# Nanobody mutations against a Eubacteriales HTH cro/C1-type domain-containing protein

The surface covered by the nanobody spanned helices, strands and loops, including the acidic C-terminal tail of the target, an HTH cro/C1-type domain-containing protein from Eubacteriales.

Target sequence: MQKKEIIEITDYPIYYVDIMPVMEAKGISKNSLCRMTGIAYNALQRYCKSEIKRVDLDVISRICKALECDISEIIIKDED

Starting binder: QVQLVESGGALVQPGGSLRLSCAASGFSLGNVSMRWYRQAPGKEREWVAGMLRGGSQTSYEDSVKGRFTISRDDARNTVYLQMNSLKPEDTAVYYCNVRRRTDYWGQGTQVTVSS

Folding the sequences together gives this model.
Amino acid sequence: MQKKEIIEITDYPIYYVDIMPVMEAKGISKNSLCRMTGIAYNALQRYCKSEIKRVDLDVISRICKALECDISEIIIKDED
Amino acid sequence: QVQLVESGGALVQPGGSLRLSCAASGFSLGNVSMRWYRQAPGKEREWVAGMLRGGSQTSYEDSVKGRFTISRDDARNTVYLQMNSLKPEDTAVYYCNVRRRTDYWGQGTQVTVSS
């Protein structure tokens, strides 16, 4: 009987969340985004920080709708 | 290592012009959004201008619209802030910022507008 080799992924691109530049470009404040999305201010602030690593897809969906943008504009592939 | 180095700050008279530079290393400018901030003595750092990834859209704080222009040179991996019709209220330390997994800031460059 053969045992399949398991390949561990060790070198992969990192994605990160960056919504502030899109907000700035469209002139939408954090307070306005909160009102548009129904997301609590403290929760939205976590998404405005560059170090967030876990996201709620419902929150991301509401942000994309409010900013009229695609998810790829706020969840960025680090290509360098 | 990601590094940002601002330059071009100087003492200028009201109505004058100045061009700030932000030389970036450790990443390509086309892949990130770039921003300029400024901080006057005793005040919080405030956003001044921004450029989205790929350079397709620029934006400005209301008090600098029409006077300041953000641009970039991909060959030199450098972002610029052209500042015209300078006012004493523009006096501040100017910082460039990039967000890649975390915020990176330069050391700042001093702009002083005084007669």

All structures and changes in binding were computed, not measured. Numbering ran sequentially along each chain rather than by an antibody scheme.

## Trial 1: arginine 35 to lysine, arginine 53 to lysine

Binder Arg35 (CDR1) formed a salt bridge with target Glu24, and binder Arg53 (CDR2) rested against target Ile76. The sequence containing both lysines was predicted to bind more loosely than the start. It could not be placed reliably. Lysine kept the charge, so arginine's reach or shape may have mattered at either site.

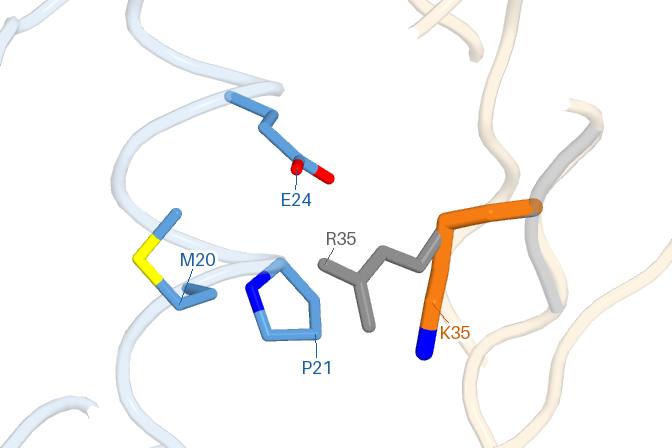
Arginine 35 (gray) to lysine (orange), overlaid on the earlier pose, with target Met20, Pro21 and Glu24 in blue. In every panel, a dashed line is a polar contact in that particular model; the text follows the consensus of the predictions, so the two can differ.

## Trial 2: serine 28 to threonine, arginine 53 to glutamine

Binder Ser28 (CDR1) had no consistent partner, while Arg53 met the target's Ile76. Bearing these substitutions, the binder was modelled as binding less strongly. Its position was too uncertain for contacts to explain why.

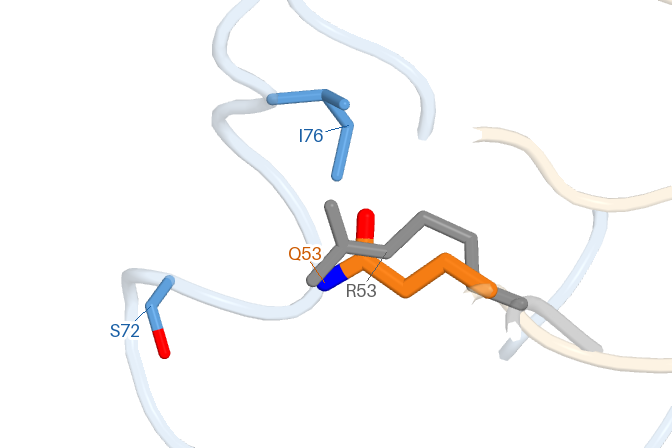
Arginine 53 to glutamine, near target Ser72 and Ile76.

## Trial 3: leucine 52 to histidine, aspartate 103 to serine

Binder Leu52 (CDR2) lay against target Pro21 and Ala25, and the backbone of binder Asp103 (CDR3) hydrogen-bonded to target Ser50. Predicted affinity declined from the running best. No dependable arrangement emerged, though polar histidine may have suited that nonpolar helical patch poorly.

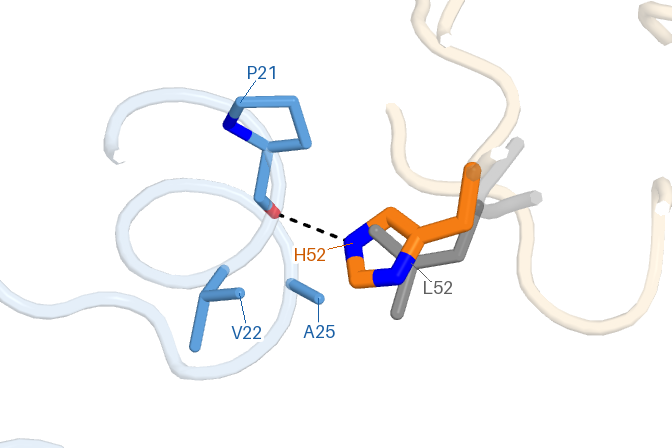
Leucine 52 to histidine, with target Pro21, Val22 and Ala25.

## Trial 4: glutamine 57 to valine

Binder Gln57 (CDR2) only grazed target Ala25. With valine introduced, binding was expected to stay about the same, and the start remained the running best. Valine also just brushed Ala25, suggesting a peripheral position. Elsewhere, binder Arg100 gained a hydrogen bond to target Asp80's backbone.

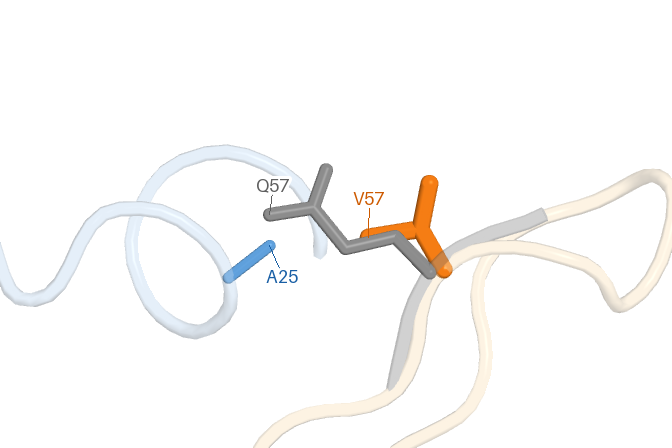
Glutamine 57 to valine, beside target Ala25.

## Trial 5: arginine 35 to histidine, arginine 99 to threonine

Binder Arg35 paired with target Glu24. Binder Arg99 (CDR3) formed a salt bridge with target Asp18, leaned on Ser50, and made backbone-mediated hydrogen bonds with Tyr16 and Cys48. My read of the prediction was a probable loss in affinity. The complex was poorly defined, but removing positive charges that faced acidic residues was a plausible cause.

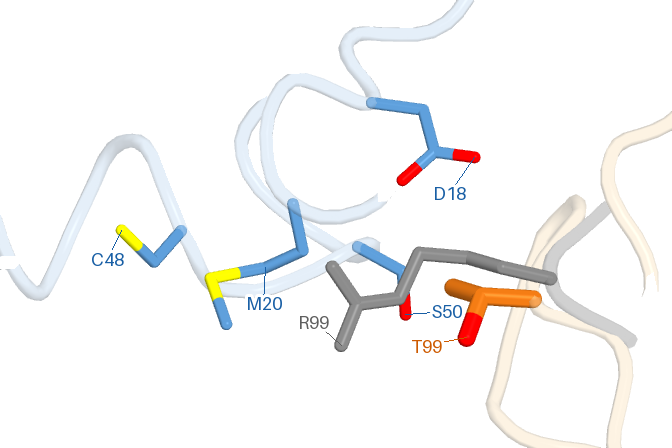
Arginine 99 to threonine, overlaid on the earlier pose, with target Asp18, Cys48 and Ser50.

## Trial 6: valine 32 to arginine, arginine 99 to lysine

Binder Val32 (CDR1) skimmed target Tyr16, while Arg99 paired with target Asp18. The changes seemed to help predicted binding, and this variant became the running best.

Arg32 formed salt bridges with target Asp78 and Asp80. Lys99 lost the salt bridge but kept contact with target Tyr16, Asp18 and Cys48, adding a hydrogen bond to Val17's backbone. Binder Tyr37 bonded to target Glu24, and binder Arg101 switched its salt bridge from target Asp78 to Glu51. Charge pairing with the tail likely contributed, although neither mutation was tested alone.

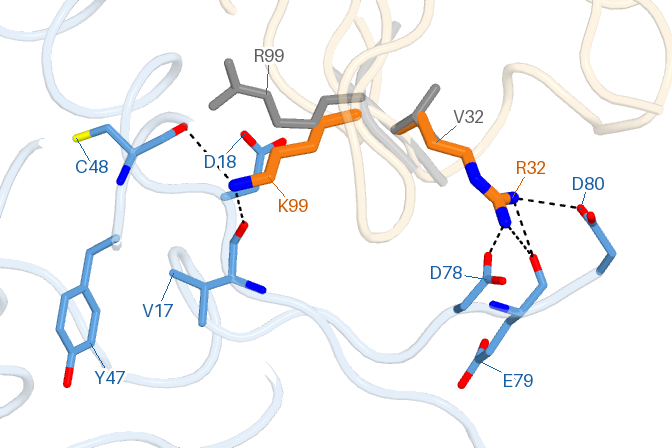
Arginine 99 to lysine and valine 32 to arginine, with target Val17, Asp18, Cys48, Asp78 and Asp80.

## Trial 7: phenylalanine 27 to tyrosine

Binder Phe27 (CDR1) made glancing contact with target Asp80. The sequence containing tyrosine was computed to bind more loosely than the running best. Tyr27 brushed target Tyr16 instead, while binder Gln57 and Arg100 settled against target Ala25 and Asp78, respectively. These contacts did not explain the decline.

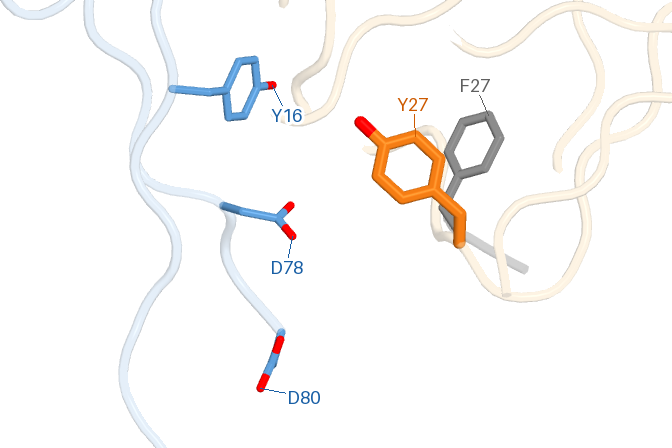
Phenylalanine 27 to tyrosine, near target Tyr16, Asp78 and Asp80.

## Trial 8: arginine 53 to serine, arginine 101 to histidine

Binder Arg53 touched target Ile76 and now hydrogen-bonded to Ser72's backbone. Binder Arg101 (CDR3) contacted target Ile14 and Glu51, close to the target's like-charged Lys53. Bearing both substitutions, the binder was predicted to bind less strongly. No reliable placement was found, but serine was probably too short to replace Arg53's contacts.

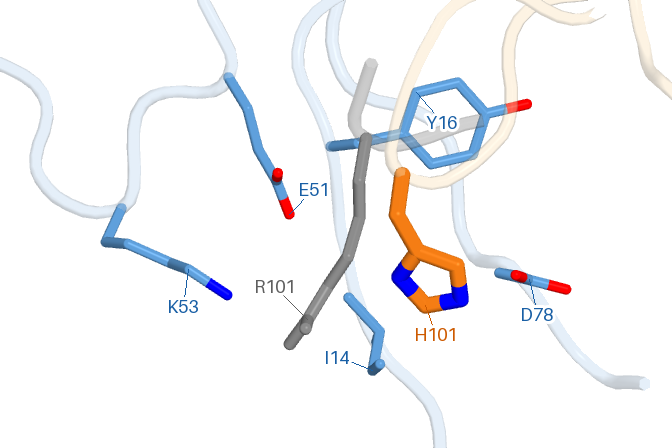
Arginine 101 to histidine, with target Ile14, Glu51 and Lys53.

## Trial 9: serine 33 to arginine, arginine 53 to valine

Binder Ser33 (CDR1) sat against target Pro21, and Arg53 reached target Ser72 and Ile76. Computed affinity fell below the running best. Arg33 formed a salt bridge with target Asp18, bonded to the backbones of Asp18 and Glu73, and lay against Pro21 and Ile76. Val53 scarcely reached target Glu73. Losing Arg53 may have outweighed the additions, as every variant replacing it fared worse, though always alongside another mutation.

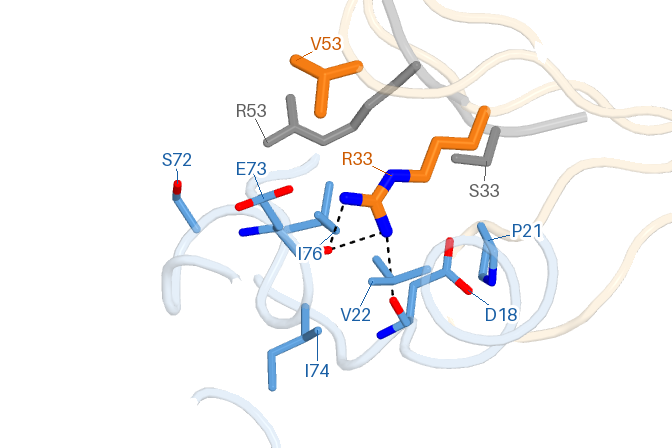
Serine 33 to arginine and arginine 53 to valine, with target Asp18, Pro21, Ser72, Glu73 and Ile76.

## Trial 10: serine 28 to glycine, leucine 52 to proline

Binder Ser28 now bonded through its backbone to target Asp80, and Leu52 covered target Pro21 and Ala25. With these mutations introduced, binding was expected to weaken greatly. The binding geometry was unresolved. Proline may have distorted CDR2, or glycine loosened CDR1.

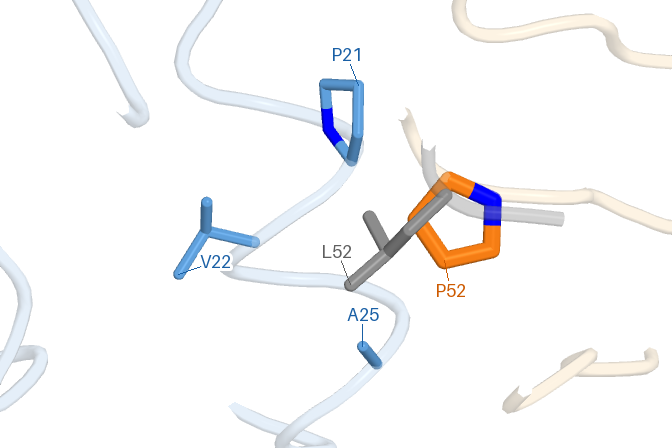
Leucine 52 to proline, beside target Pro21, Val22 and Ala25.

## Trial 11: glutamine 57 to valine, arginine 101 to valine

Binder Gln57 lacked a stable contact, while Arg101 touched target Ile14 and paired with Glu51 near Lys53. I read the prediction as a probable gain in affinity, and both mutations entered the running best.

Val57 grazed target Ala25, and Val101 rested on target Tyr16. Since Val57 alone had made little difference earlier, position 101 was the likelier source. Nonpolar packing and less repulsion from target Lys53 may together have repaid the lost salt bridge. Histidine would also have eased that repulsion, but had come with the loss of binder Arg53.

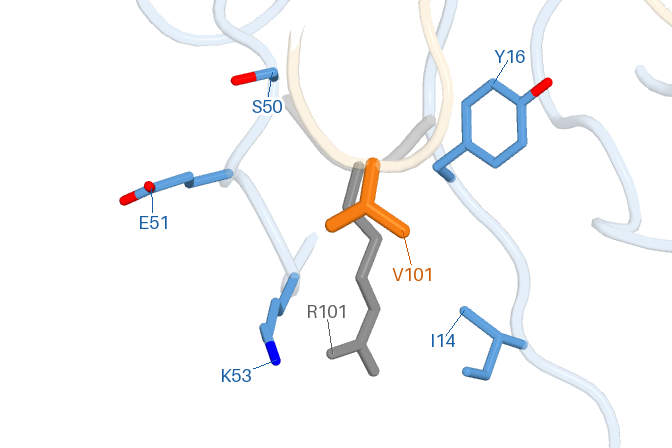
Arginine 101 to valine, with target Ile14, Tyr16, Glu51 and Lys53.

## Trial 12: serine 28 to tyrosine, serine 33 to tryptophan

Binder Ser28 contacted target Asp80, and Ser33 met target Pro21. The changes seemed to hurt predicted binding badly. No trustworthy arrangement emerged, though bulky rings could have crowded either site.

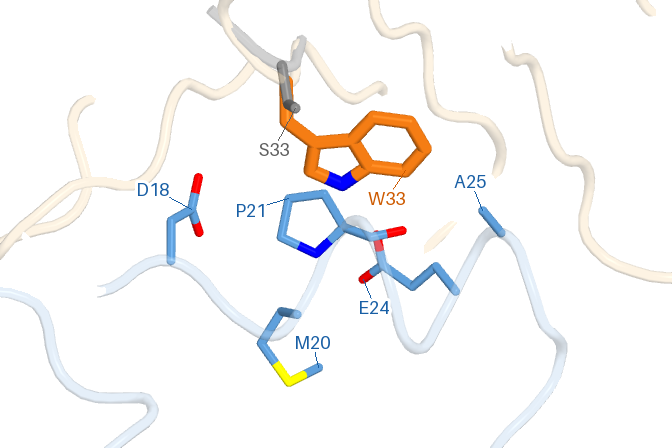
Serine 33 to tryptophan, overlaid on the earlier pose, with target Asp18, Pro21 and Glu24.

## Trial 13: lysine 99 to isoleucine, aspartate 103 to serine

Binder Lys99 hydrogen-bonded to the backbones of target Val17 and Cys48, while binder Asp103 no longer had a steady partner. The sequence containing both mutations was predicted to bind far more loosely. Ile99 kept contact with target Tyr16 and Asp18 but lost those bonds. Like threonine earlier, it lacked a long, positively charged donor, although the contribution of Ser103 could not be separated.

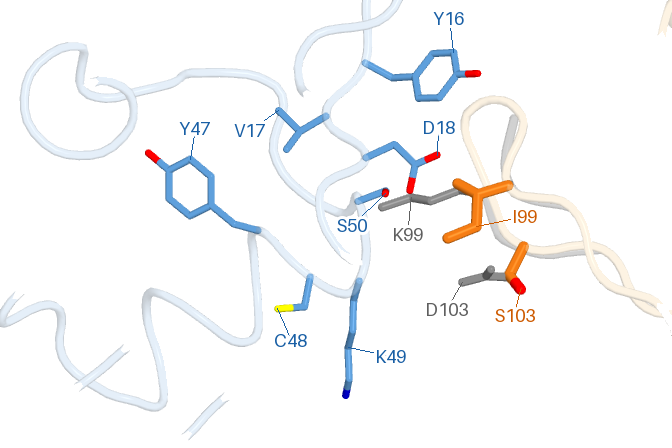
Lysine 99 to isoleucine and aspartate 103 to serine, with target Tyr16, Val17, Asp18, Cys48 and Ser50.

## Trial 14: arginine 32 to tyrosine, leucine 52 to serine

Binder Arg32 held target Asp78, Asp80 and the Glu79 backbone, while Leu52 covered target Pro21, Val22 and Ala25. Bearing these substitutions, the binder was modelled as binding far less strongly. Its placement was uncertain, but it had plausibly given up both charge pairing and hydrophobic packing.

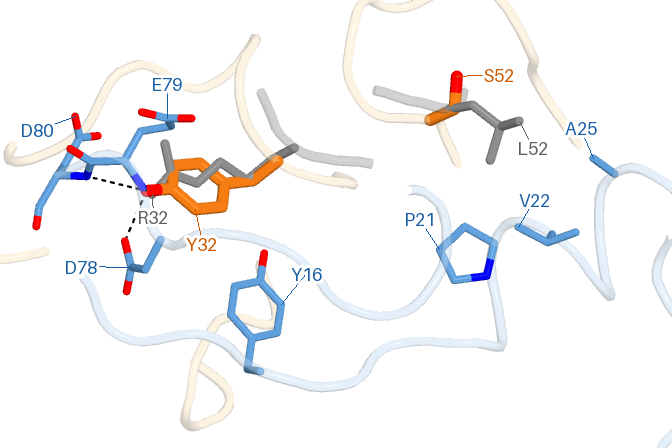
Arginine 32 to tyrosine and leucine 52 to serine, with target Pro21, Val22, Ala25, Asp78 and Asp80.

## Trial 15: serine 33 to asparagine

Binder Ser33 rested against target Pro21. Predicted affinity improved over the running best, and the mutation was kept. Asn33 preserved that contact and added a hydrogen bond to target Asp18. Its amide apparently supplied enough reach without the bulk of arginine or tryptophan.

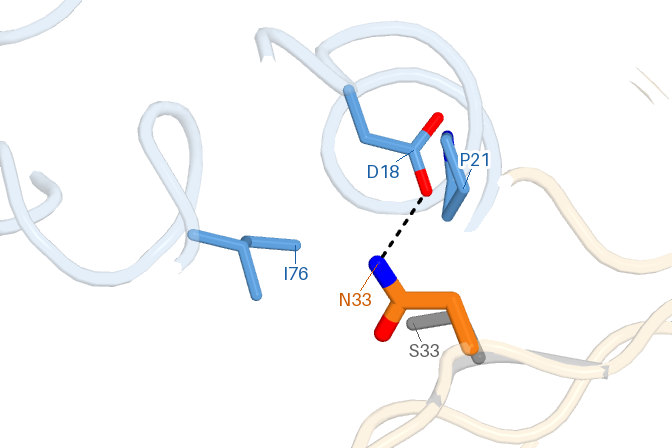
Serine 33 to asparagine, with target Asp18, Pro21 and Ile76.

## Trial 16: serine 28 to proline, serine 59 to aspartate

Binder Ser28 bonded through its backbone to target Asp80, and Ser59 (CDR2) lay against target Ala25. With both mutations introduced, binding was expected to weaken sharply. Pro28 still touched Asp80 but lost the hydrogen bond, probably because proline lacks an amide hydrogen. Binder Arg32 also lost its bond to target Glu79. Asp59 only skimmed target Ala25 and Glu24, whose negative charge may have repelled it.

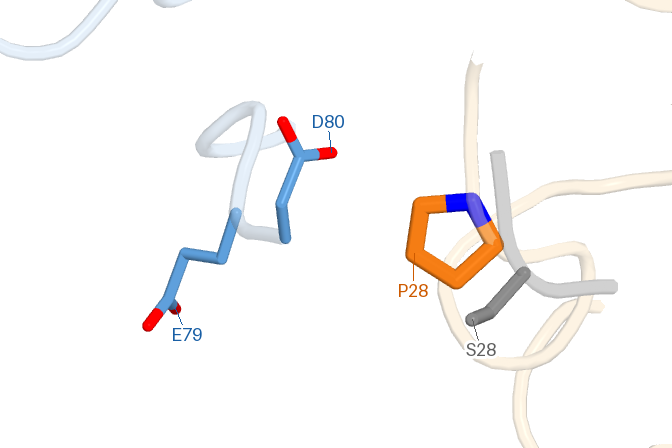
Serine 28 to proline, beside target Glu79 and Asp80.

## The overall best design

The design from trial 15 carried valine 32 to arginine, serine 33 to asparagine, glutamine 57 to valine, arginine 99 to lysine and arginine 101 to valine. It was predicted to bind far better than the start, with moderate confidence in its interface. In this model, binder Val101 lay against target Glu51.

Final sequence: QVQLVESGGALVQPGGSLRLSCAASGFSLGNRNMRWYRQAPGKEREWVAGMLRGGSVTSYEDSVKGRFTISRDDARNTVYLQMNSLKPEDTAVYYCNVKRVTDYWGQGTQVTVSS

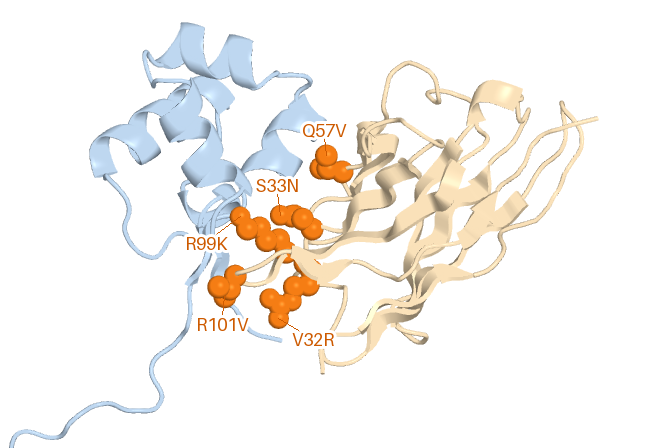
The final complex, with the target pale blue, the binder pale orange and side chains differing from the start as orange spheres.

## What this target wanted from a binder

The predictions favored positive charge facing the target's acidic residues: binder Arg32 and Arg100 at the tail, and Arg35 at target Glu24. They also favored hydrogen-bond donors of suitable length, with binder Lys99 reaching the backbones of target Val17 and Cys48, Asn33 reaching target Asp18, and Arg53 reaching target Ser72 while resting on Ile76. Nonpolar side chains suited binder position 52, over target Pro21, Val22 and Ala25, and position 101. Framework Trp47 supported the contact with target Glu24.

The predictions disfavored tyrosine at binder position 27. Less certainly, because these mutations came in pairs, they argued against replacing Ser28, Arg32, Arg35 or Arg53, and against bulk at 33, polar residues or proline at 52, negative charge at 59 and uncharged side chains at 99.